Scientist: The target is the Veg protein from Actinomycetota: MKVNVLQRIREDLKECLGEKLKVRANKGRKVVVENMAVLEETYPHVFVVRVDAKTAPGQRISYSYTDIITKTVELSKPDSEEDMFVWLSS

The starting nanobody, numbered sequentially, is: QVQLQESGGGLVQPGGSLRLSCAASGSISSVRSMGWYRQTPGNQRELVATITSDGDTTYADSLKGRFTISRENAENTVYLQMNSLKPEDTAIYYCKYLMRDRDGGPKGYWGQGTQVTVSS

Predicted structure:
Amino acid sequence: MKVNVLQRIREDLKECLGEKLKVRANKGRKVVVENMAVLEETYPHVFVVRVDAKTAPGQRISYSYTDIITKTVELSKPDSEEDMFVWLSS
Amino acid sequence: QVQLQESGGGLVQPGGSLRLSCAASGSISSVRSMGWYRQTPGNQRELVATITSDGDTTYADSLKGRFTISRENAENTVYLQMNSLKPEDTAIYYCKYLMRDRDGGPKGYWGQGTQVTVSS
Repeated sequence: MKVNVLQRIREDLKECLGEKLKVRANKGRKVVVENMAVLEETYPHVFVVRVDAKTAPGQRISYSYTDIITKTVELSKPDSEEDMFVWLSS
Repeated sequence: QVQLQESGGGLVQPGGSLRLSCAASGSISSVRSMGWYRQTPGNQRELVATITSDGDTTYADSLKGRFTISRENAENTVYLQMNSLKPEDTAIYYCKYLMRDRDGGPKGYWGQGTQVTVSS
């Protein structure tokens, strides 16, 4: 049984509970939305952020951990633009 | 190993002030952020404030204007000044340092927590 990349992503996100993150989400058709959000919860298959978006302060959005692997959502530090999952690219 | 030690908690009346301190010792390197979190029974820890290594601060919206996070540049110490305290601020307050582990992933270190009680 292989320990998969999804479990590592979940574990890393648990370390970042309560941290503010820049969330870049690919909505398709070349539409990319970028928001600052706080990581509020992690569940076995999804994680939940609370967004500081102009349109809906306090909105909660969930993403799957697979979305990180596929780059459908990218998480970075708010102060450096560095991807949180540097180890994934190597 | 990284070890965090909080101090400054206690009992205070509504409207009062407390200053929390968190000193880090051990193998302190590659600190990305420091912060304060709080927890009430039956709930997950919630963000109070963070400060990055570059000095950028973030506060929970509900606490804006009452709490101030700061750090001592050379001492690996982070502070939380809490003013105008309310009964709903009663919680265990934890400090957290977020560092980078050896392969570039995040690693958080937590203090043991300090009780803050706001009661008349």

Colleague: All structures here, and all verdicts on whether binding rises, falls or holds, are computed rather than measured.

Scientist: What would you expect from changing the binder's Asp56 to Glu, in CDR2?

Colleague: Roughly unchanged binding. Either acid only grazes the target's Asp79. The binder's Asp101 gains a salt bridge with the target's Arg8, but the starting design remains our template.

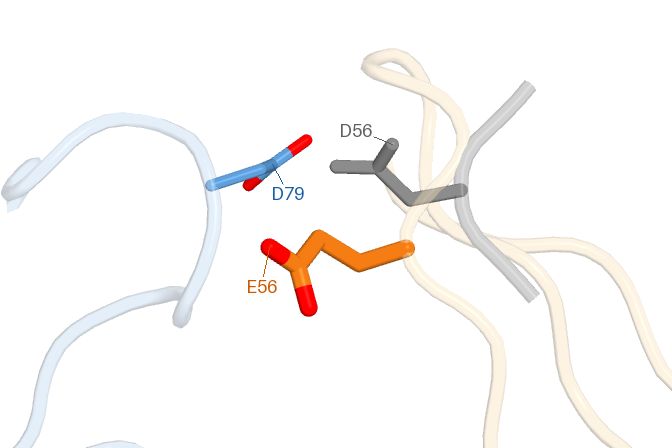
Asp56 to Glu near Asp79, with the old side chain gray, the new one orange and target residues blue. These views use one predicted model apiece and draw its polar contacts as dashes; the discussion ignores those that don't recur across predictions.

Scientist: Does Ser33 to Asn with Thr58 to Gln bind more or less avidly?

Colleague: Less avidly, by prediction. Ser33 in CDR1 hydrogen-bonds to the target's Glu19, and Thr58 in CDR2 rests against its Lys20. The larger amides may fit poorly, but the variant has no reliable placement, and neither substitution can be singled out.

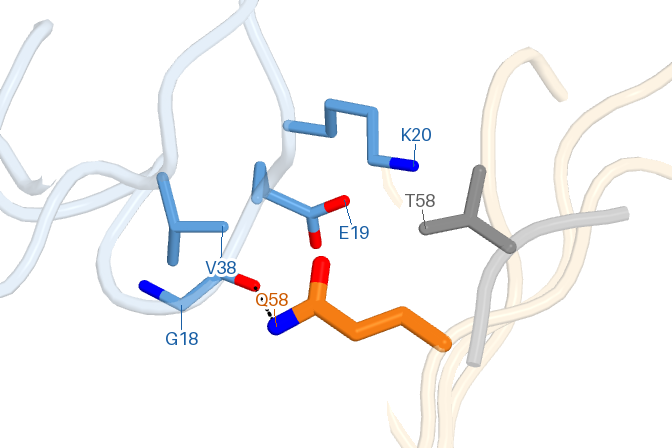
Thr58 to Gln with the target's Gly18, Glu19, Lys20 and Val38.

Scientist: Is Leu98 to Arg, in CDR3, predicted to be the better binder?

Colleague: No, predicted worse. Leu98 lies against the target's Glu19. Arginine might seem a natural partner, but the binder's Lys96 already pairs with that acid, so another long cation may crowd the site. The modelled complex becomes uncertain.

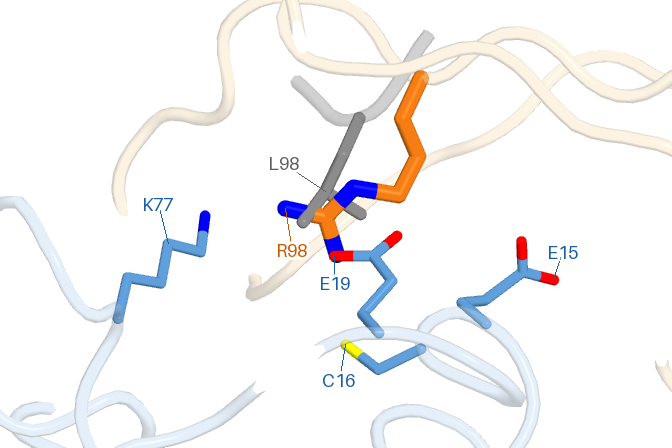
Leu98 to Arg with the target's Glu15, Cys16, Glu19 and Lys77.

Scientist: Tell me how Thr52 to Asn with Gly105 to Phe leaves binding.

Colleague: Worse, as computed, with no dependable binding geometry. Thr52 in CDR2 touches the target's Asp79, while Gly105 in CDR3 skims its Arg8, Asp12 and Trp87. A ring may be too bulky there, though this pair alone cannot show that.

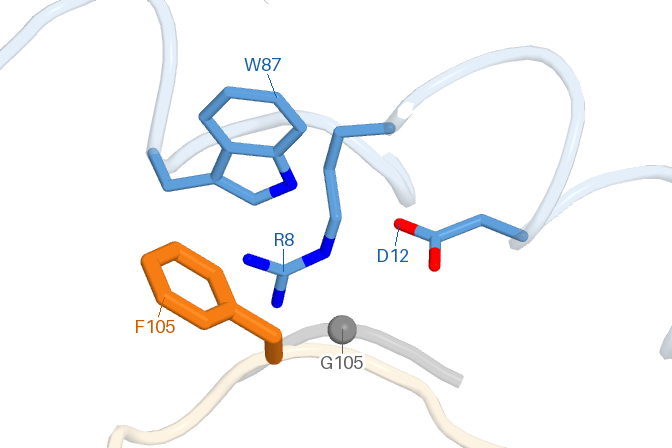
Gly105 to Phe with the target's Arg8, Asp12 and Trp87.

Scientist: Would you keep or drop Thr52 to Asn alone?

Colleague: Either way; predicted binding hardly shifts, so the template stays. Asparagine gives up the contact with Asp79 and finds no lasting replacement. That contact looks dispensable, which points to Phe105 as the likelier problem in the pair.

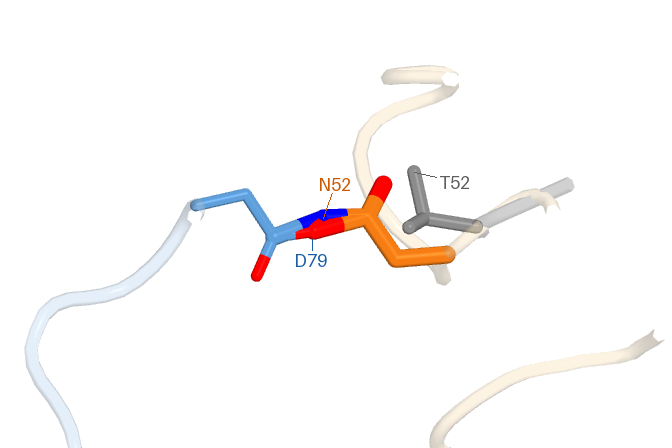
Thr52 to Asn beside the target's Asp79.

Scientist: How would Pro106 to Leu with Gly108 to Ala, both in CDR3, change the interaction?

Colleague: They are predicted to strengthen it, and this becomes the template. Proline touched the target's Asp12 and Cys16; leucine leans on Cys16. Alanine keeps glycine's backbone hydrogen bond to the target's Glu15 and adds packing against it. Elsewhere, the binder's Tyr37 bonds to the target's Leu17 backbone and Asp54 pairs with its Lys77, although Asp56 now sits near the like-charged Asp79. A snugger fit may explain the gain, but the credit cannot be divided.

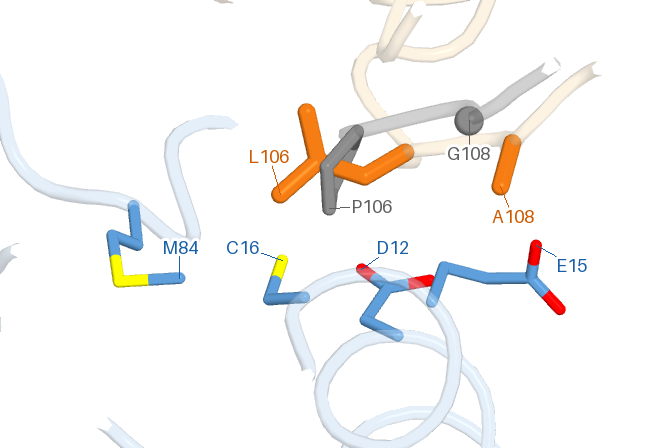
Pro106 to Leu and Gly108 to Ala with the target's Asp12, Glu15, Cys16 and Met84.

Scientist: What would you expect from Asp56 to Glu on this template?

Colleague: About the same binding, so it isn't adopted. Here Asp56 forms a salt bridge with the target's Lys20, which glutamate loses while settling against Asp79. In possible compensation, the binder's Asp54 moves away from Asp79, and Leu106 gains a backbone hydrogen bond to Asp12.

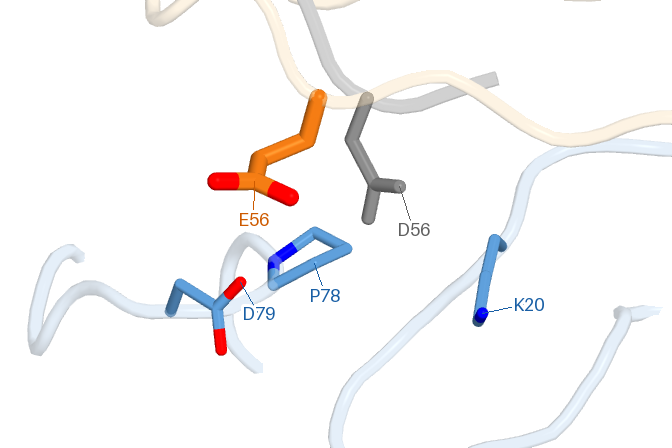
Asp56 to Glu with the target's Lys20, Pro78 and Asp79.

Scientist: Does Lys96 to Arg, in CDR3, bind more or less avidly?

Colleague: Less avidly, in the model, and its placement is doubtful. Lysine bridges to the target's Glu19 and hydrogen-bonds to the backbone of Glu15 and Leu17. Arginine keeps the charge, but its broad, flat tip probably cannot reproduce that arrangement.

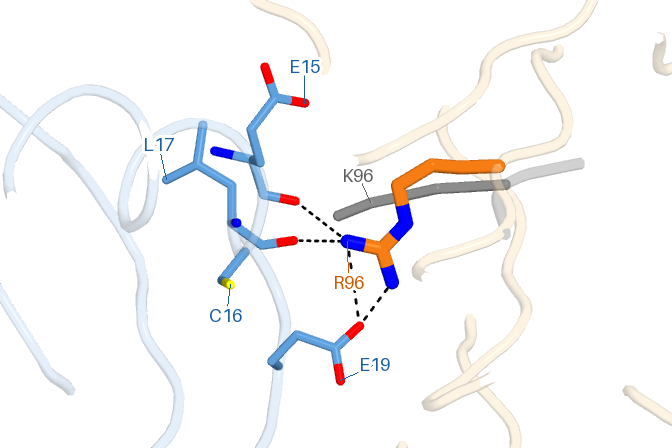
Lys96 to Arg with the target's Glu15, Cys16, Leu17 and Glu19.

Scientist: Is Asp56 to Gly with Ala108 to Glu predicted to bind better?

Colleague: No, predicted far worse, with no convincing complex. Glycine removes the side chain that pairs with Lys20, while glutamate puts a larger, negative group beside the target's Glu15. Either could contribute.

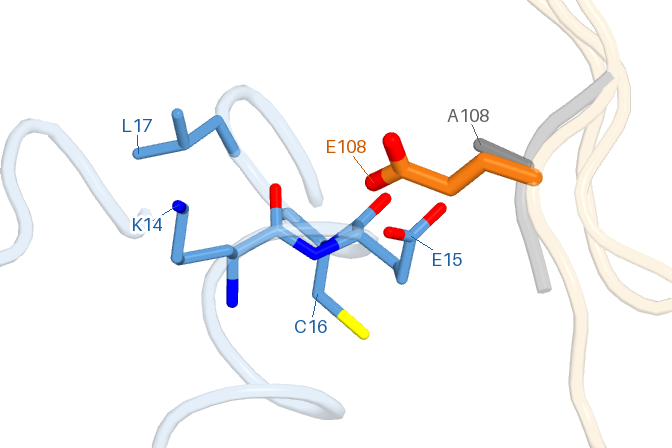
Ala108 to Glu, laid onto the earlier design's pose, with the target's Lys14, Glu15, Cys16 and Leu17.

Scientist: Tell me whether Ala108 to Leu leaves binding better or worse.

Colleague: Much worse, by prediction, and the docking becomes unreliable. Alanine sits close enough to Glu15 for a backbone hydrogen bond. Since uncharged leucine also fares badly, I infer that there is little room here.

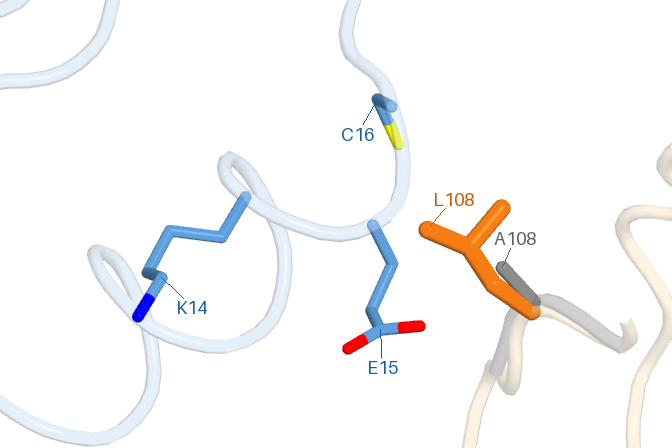
Ala108 to Leu, laid onto the earlier design's pose, with the target's Lys14, Glu15 and Cys16.

Scientist: Would you keep or drop Asp103 to Pro, in CDR3?

Colleague: Drop it; predicted binding suffers badly. Asp103 holds the target's Arg8 through a salt bridge and a backbone hydrogen bond. Proline has no polar side chain and restricts the backbone, so it may distort the loop, though the model is too uncertain to show how.

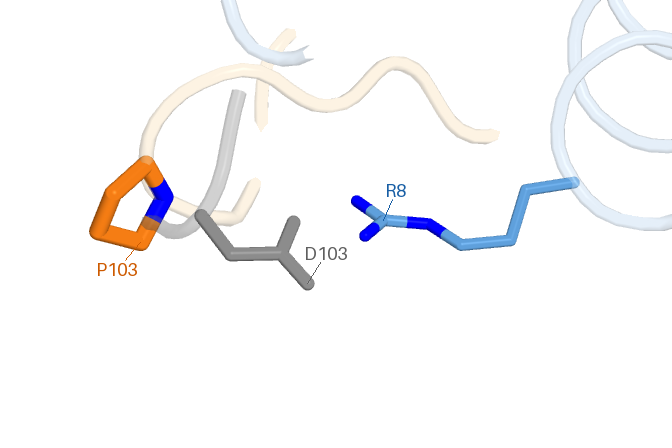
Asp103 to Pro beside the target's Arg8.

Scientist: How would Arg100 to Gln with Gly105 to Val change the interaction?

Colleague: They are predicted to weaken it greatly, leaving no trustworthy placement. Arg100 in CDR3 pairs with the target's Glu82, bonds to its Met84 backbone and lies against Val86. Glutamine lacks that charge and reach, while branched valine may crowd the space near Arg8. Their effects cannot be separated.

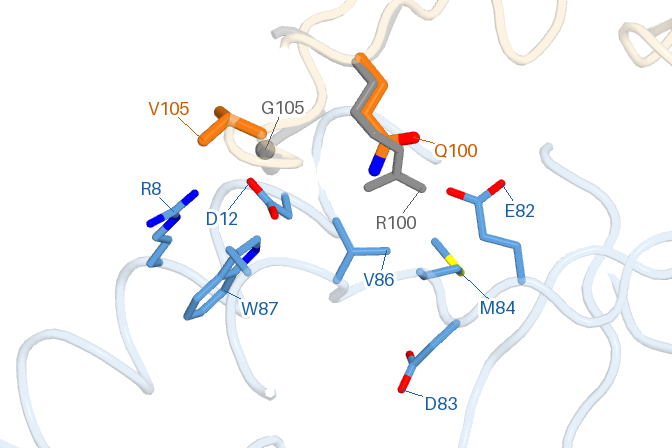
Arg100 to Gln and Gly105 to Val, laid onto the earlier design's pose, with the target's Arg8, Asp12, Glu82, Met84, Val86 and Trp87.

Scientist: What would you expect from Gly105 to Ser?

Colleague: Stronger binding, probably, and it becomes the template. Where glycine only brushed the target, serine hydrogen-bonds to Arg8. A small polar group seems to suit this charged spot, even though the binder's Asp54 loses its salt bridge with Lys77.

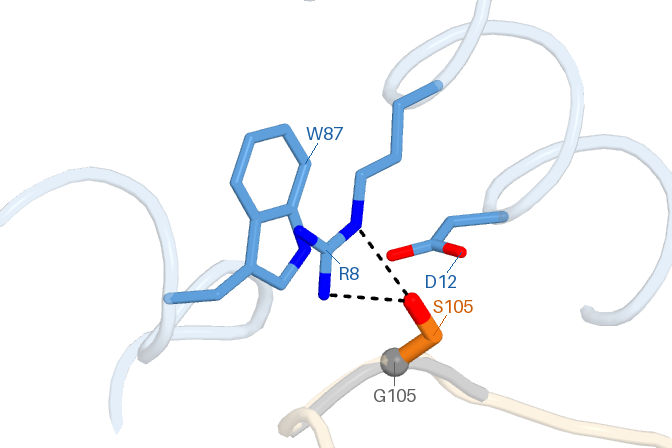
Gly105 to Ser with the target's Arg8, Asp12 and Trp87.

Scientist: Does Leu106 to Val bind more or less avidly?

Colleague: Far less avidly, as computed, without a settled binding mode. Leucine now nestles against the target's Cys16 and Met84. Valine is also hydrophobic, but it is shorter and branches nearer the backbone, so it may fill that patch poorly.

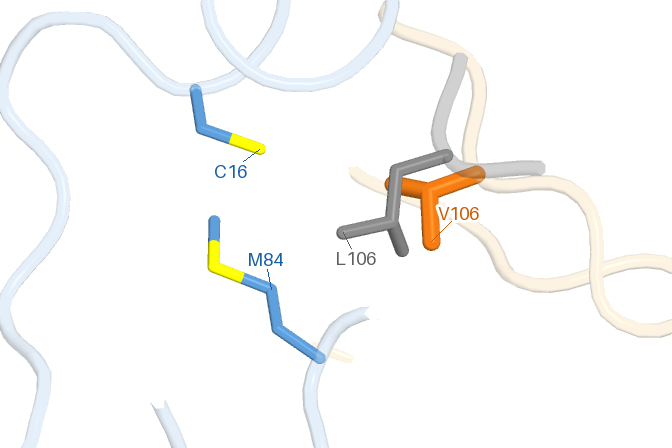
Leu106 to Val, laid onto the earlier design's pose, with the target's Cys16 and Met84.

Scientist: Is Thr58 to Ala predicted to be the better binder?

Colleague: No, predicted far worse, with an uncertain complex. In this template, threonine makes only glancing contact with the target's Lys20 and Val38, which doesn't explain so large a loss.

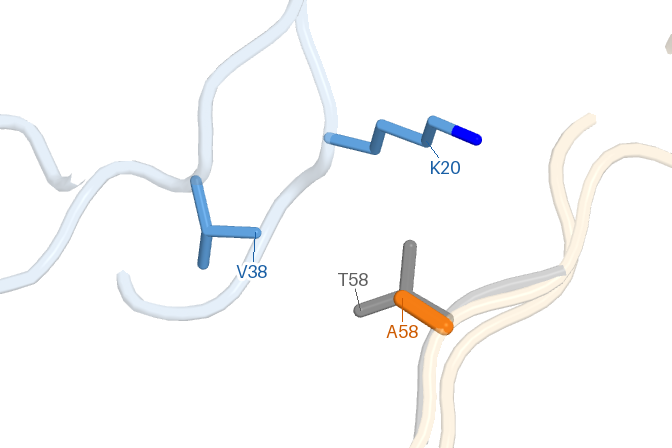
Thr58 to Ala, laid onto the earlier design's pose, with the target's Lys20 and Val38.

Scientist: Tell me whether Asp103 to Ser leaves binding better or worse.

Colleague: Better, by prediction, so it joins the template. Serine keeps the backbone bond to Arg8 and trades the salt bridge for a hydrogen bond. The binder's Ser105 also bonds to Asp12, and Asp54 regains Lys77. Alongside the proline result, this suggests that backbone geometry and hydrogen bonding matter more here than charge.

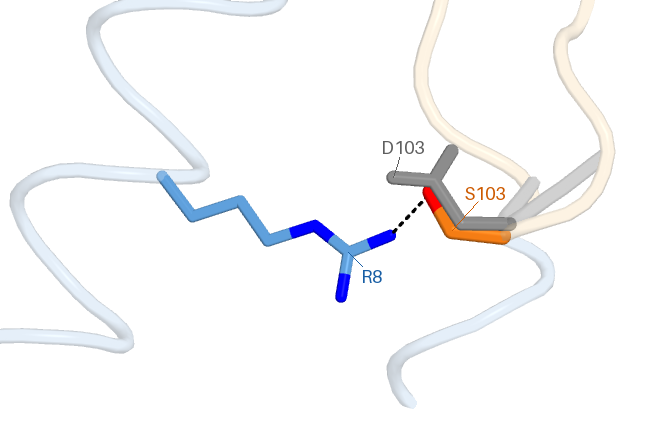
Asp103 to Ser beside the target's Arg8.

Scientist: Would you keep or drop Arg32 to Ile, in CDR1?

Colleague: Keep it; predicted binding improves. Arginine paired with the target's Glu19 but lay against the positive Lys77. Isoleucine gives up the salt bridge and keeps the Lys77 contact, plausibly without the repulsion. Elsewhere, the binder's Tyr37 meets Gly18, Thr52 meets Pro78, and Leu106 gains a backbone bond to Asp12. Leu98 and Leu106 leave Cys16, and Ser105 releases Asp12.

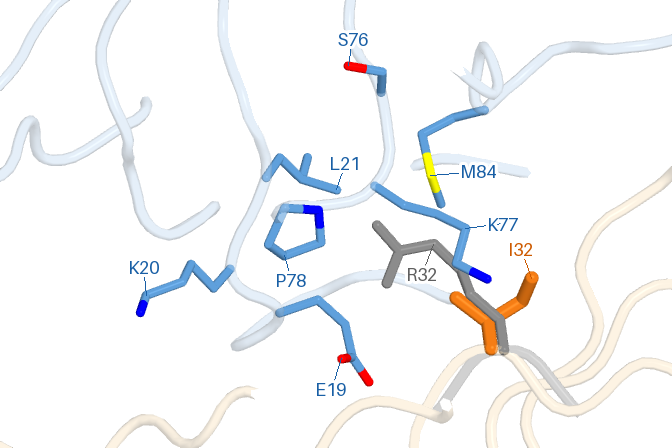
Arg32 to Ile with target residues including Glu19, Lys77 and Pro78.

Scientist: Which design comes out best overall?

Colleague: The one combining Arg32 to Ile, Asp103 to Ser, Gly105 to Ser, Pro106 to Leu and Gly108 to Ala. It is predicted to bind far better than the start, with a confidently modelled interface: QVQLQESGGGLVQPGGSLRLSCAASGSISSVISMGWYRQTPGNQRELVATITSDGDTTYADSLKGRFTISRENAENTVYLQMNSLKPEDTAIYYCKYLMRDRSGSLKAYWGQGTQVTVSS

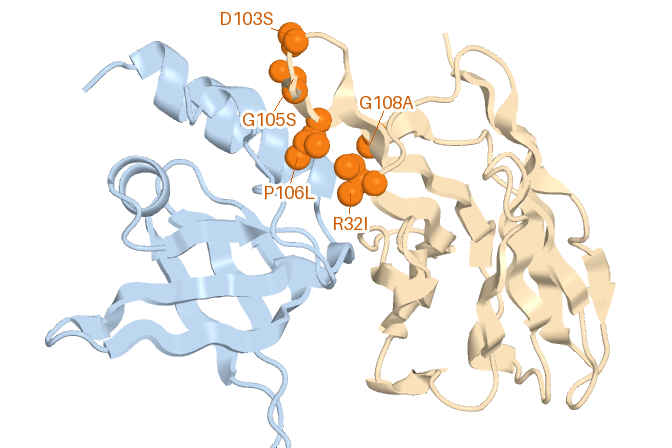
The final complex, with the target pale blue, the binder pale orange and side chains that differ from the start as orange spheres.

Scientist: So what does this target want from a binder?

Colleague: Along its helical face, the predictions favor small polar serines at binder positions 103 and 105 for Arg8, leucine at 106 against Asp12 and Met84, and little bulk at 108 beside Glu15. Around the target's Glu19, they favor retaining Lys96 and Leu98, with Ser33 and framework Tyr37 making supporting contacts. At its Lys77, hydrophobic Ile32 does better than arginine.

Thr58 is worth preserving, and probably so are Arg100 facing Glu82 and an acid at 56, though those two were removed only in paired substitutions. Position 52 tolerates asparagine. The predictions disfavor arginine at 96 or 98, proline at 103, valine at 106, large side chains at 108 and, less certainly, hydrophobic bulk at 105.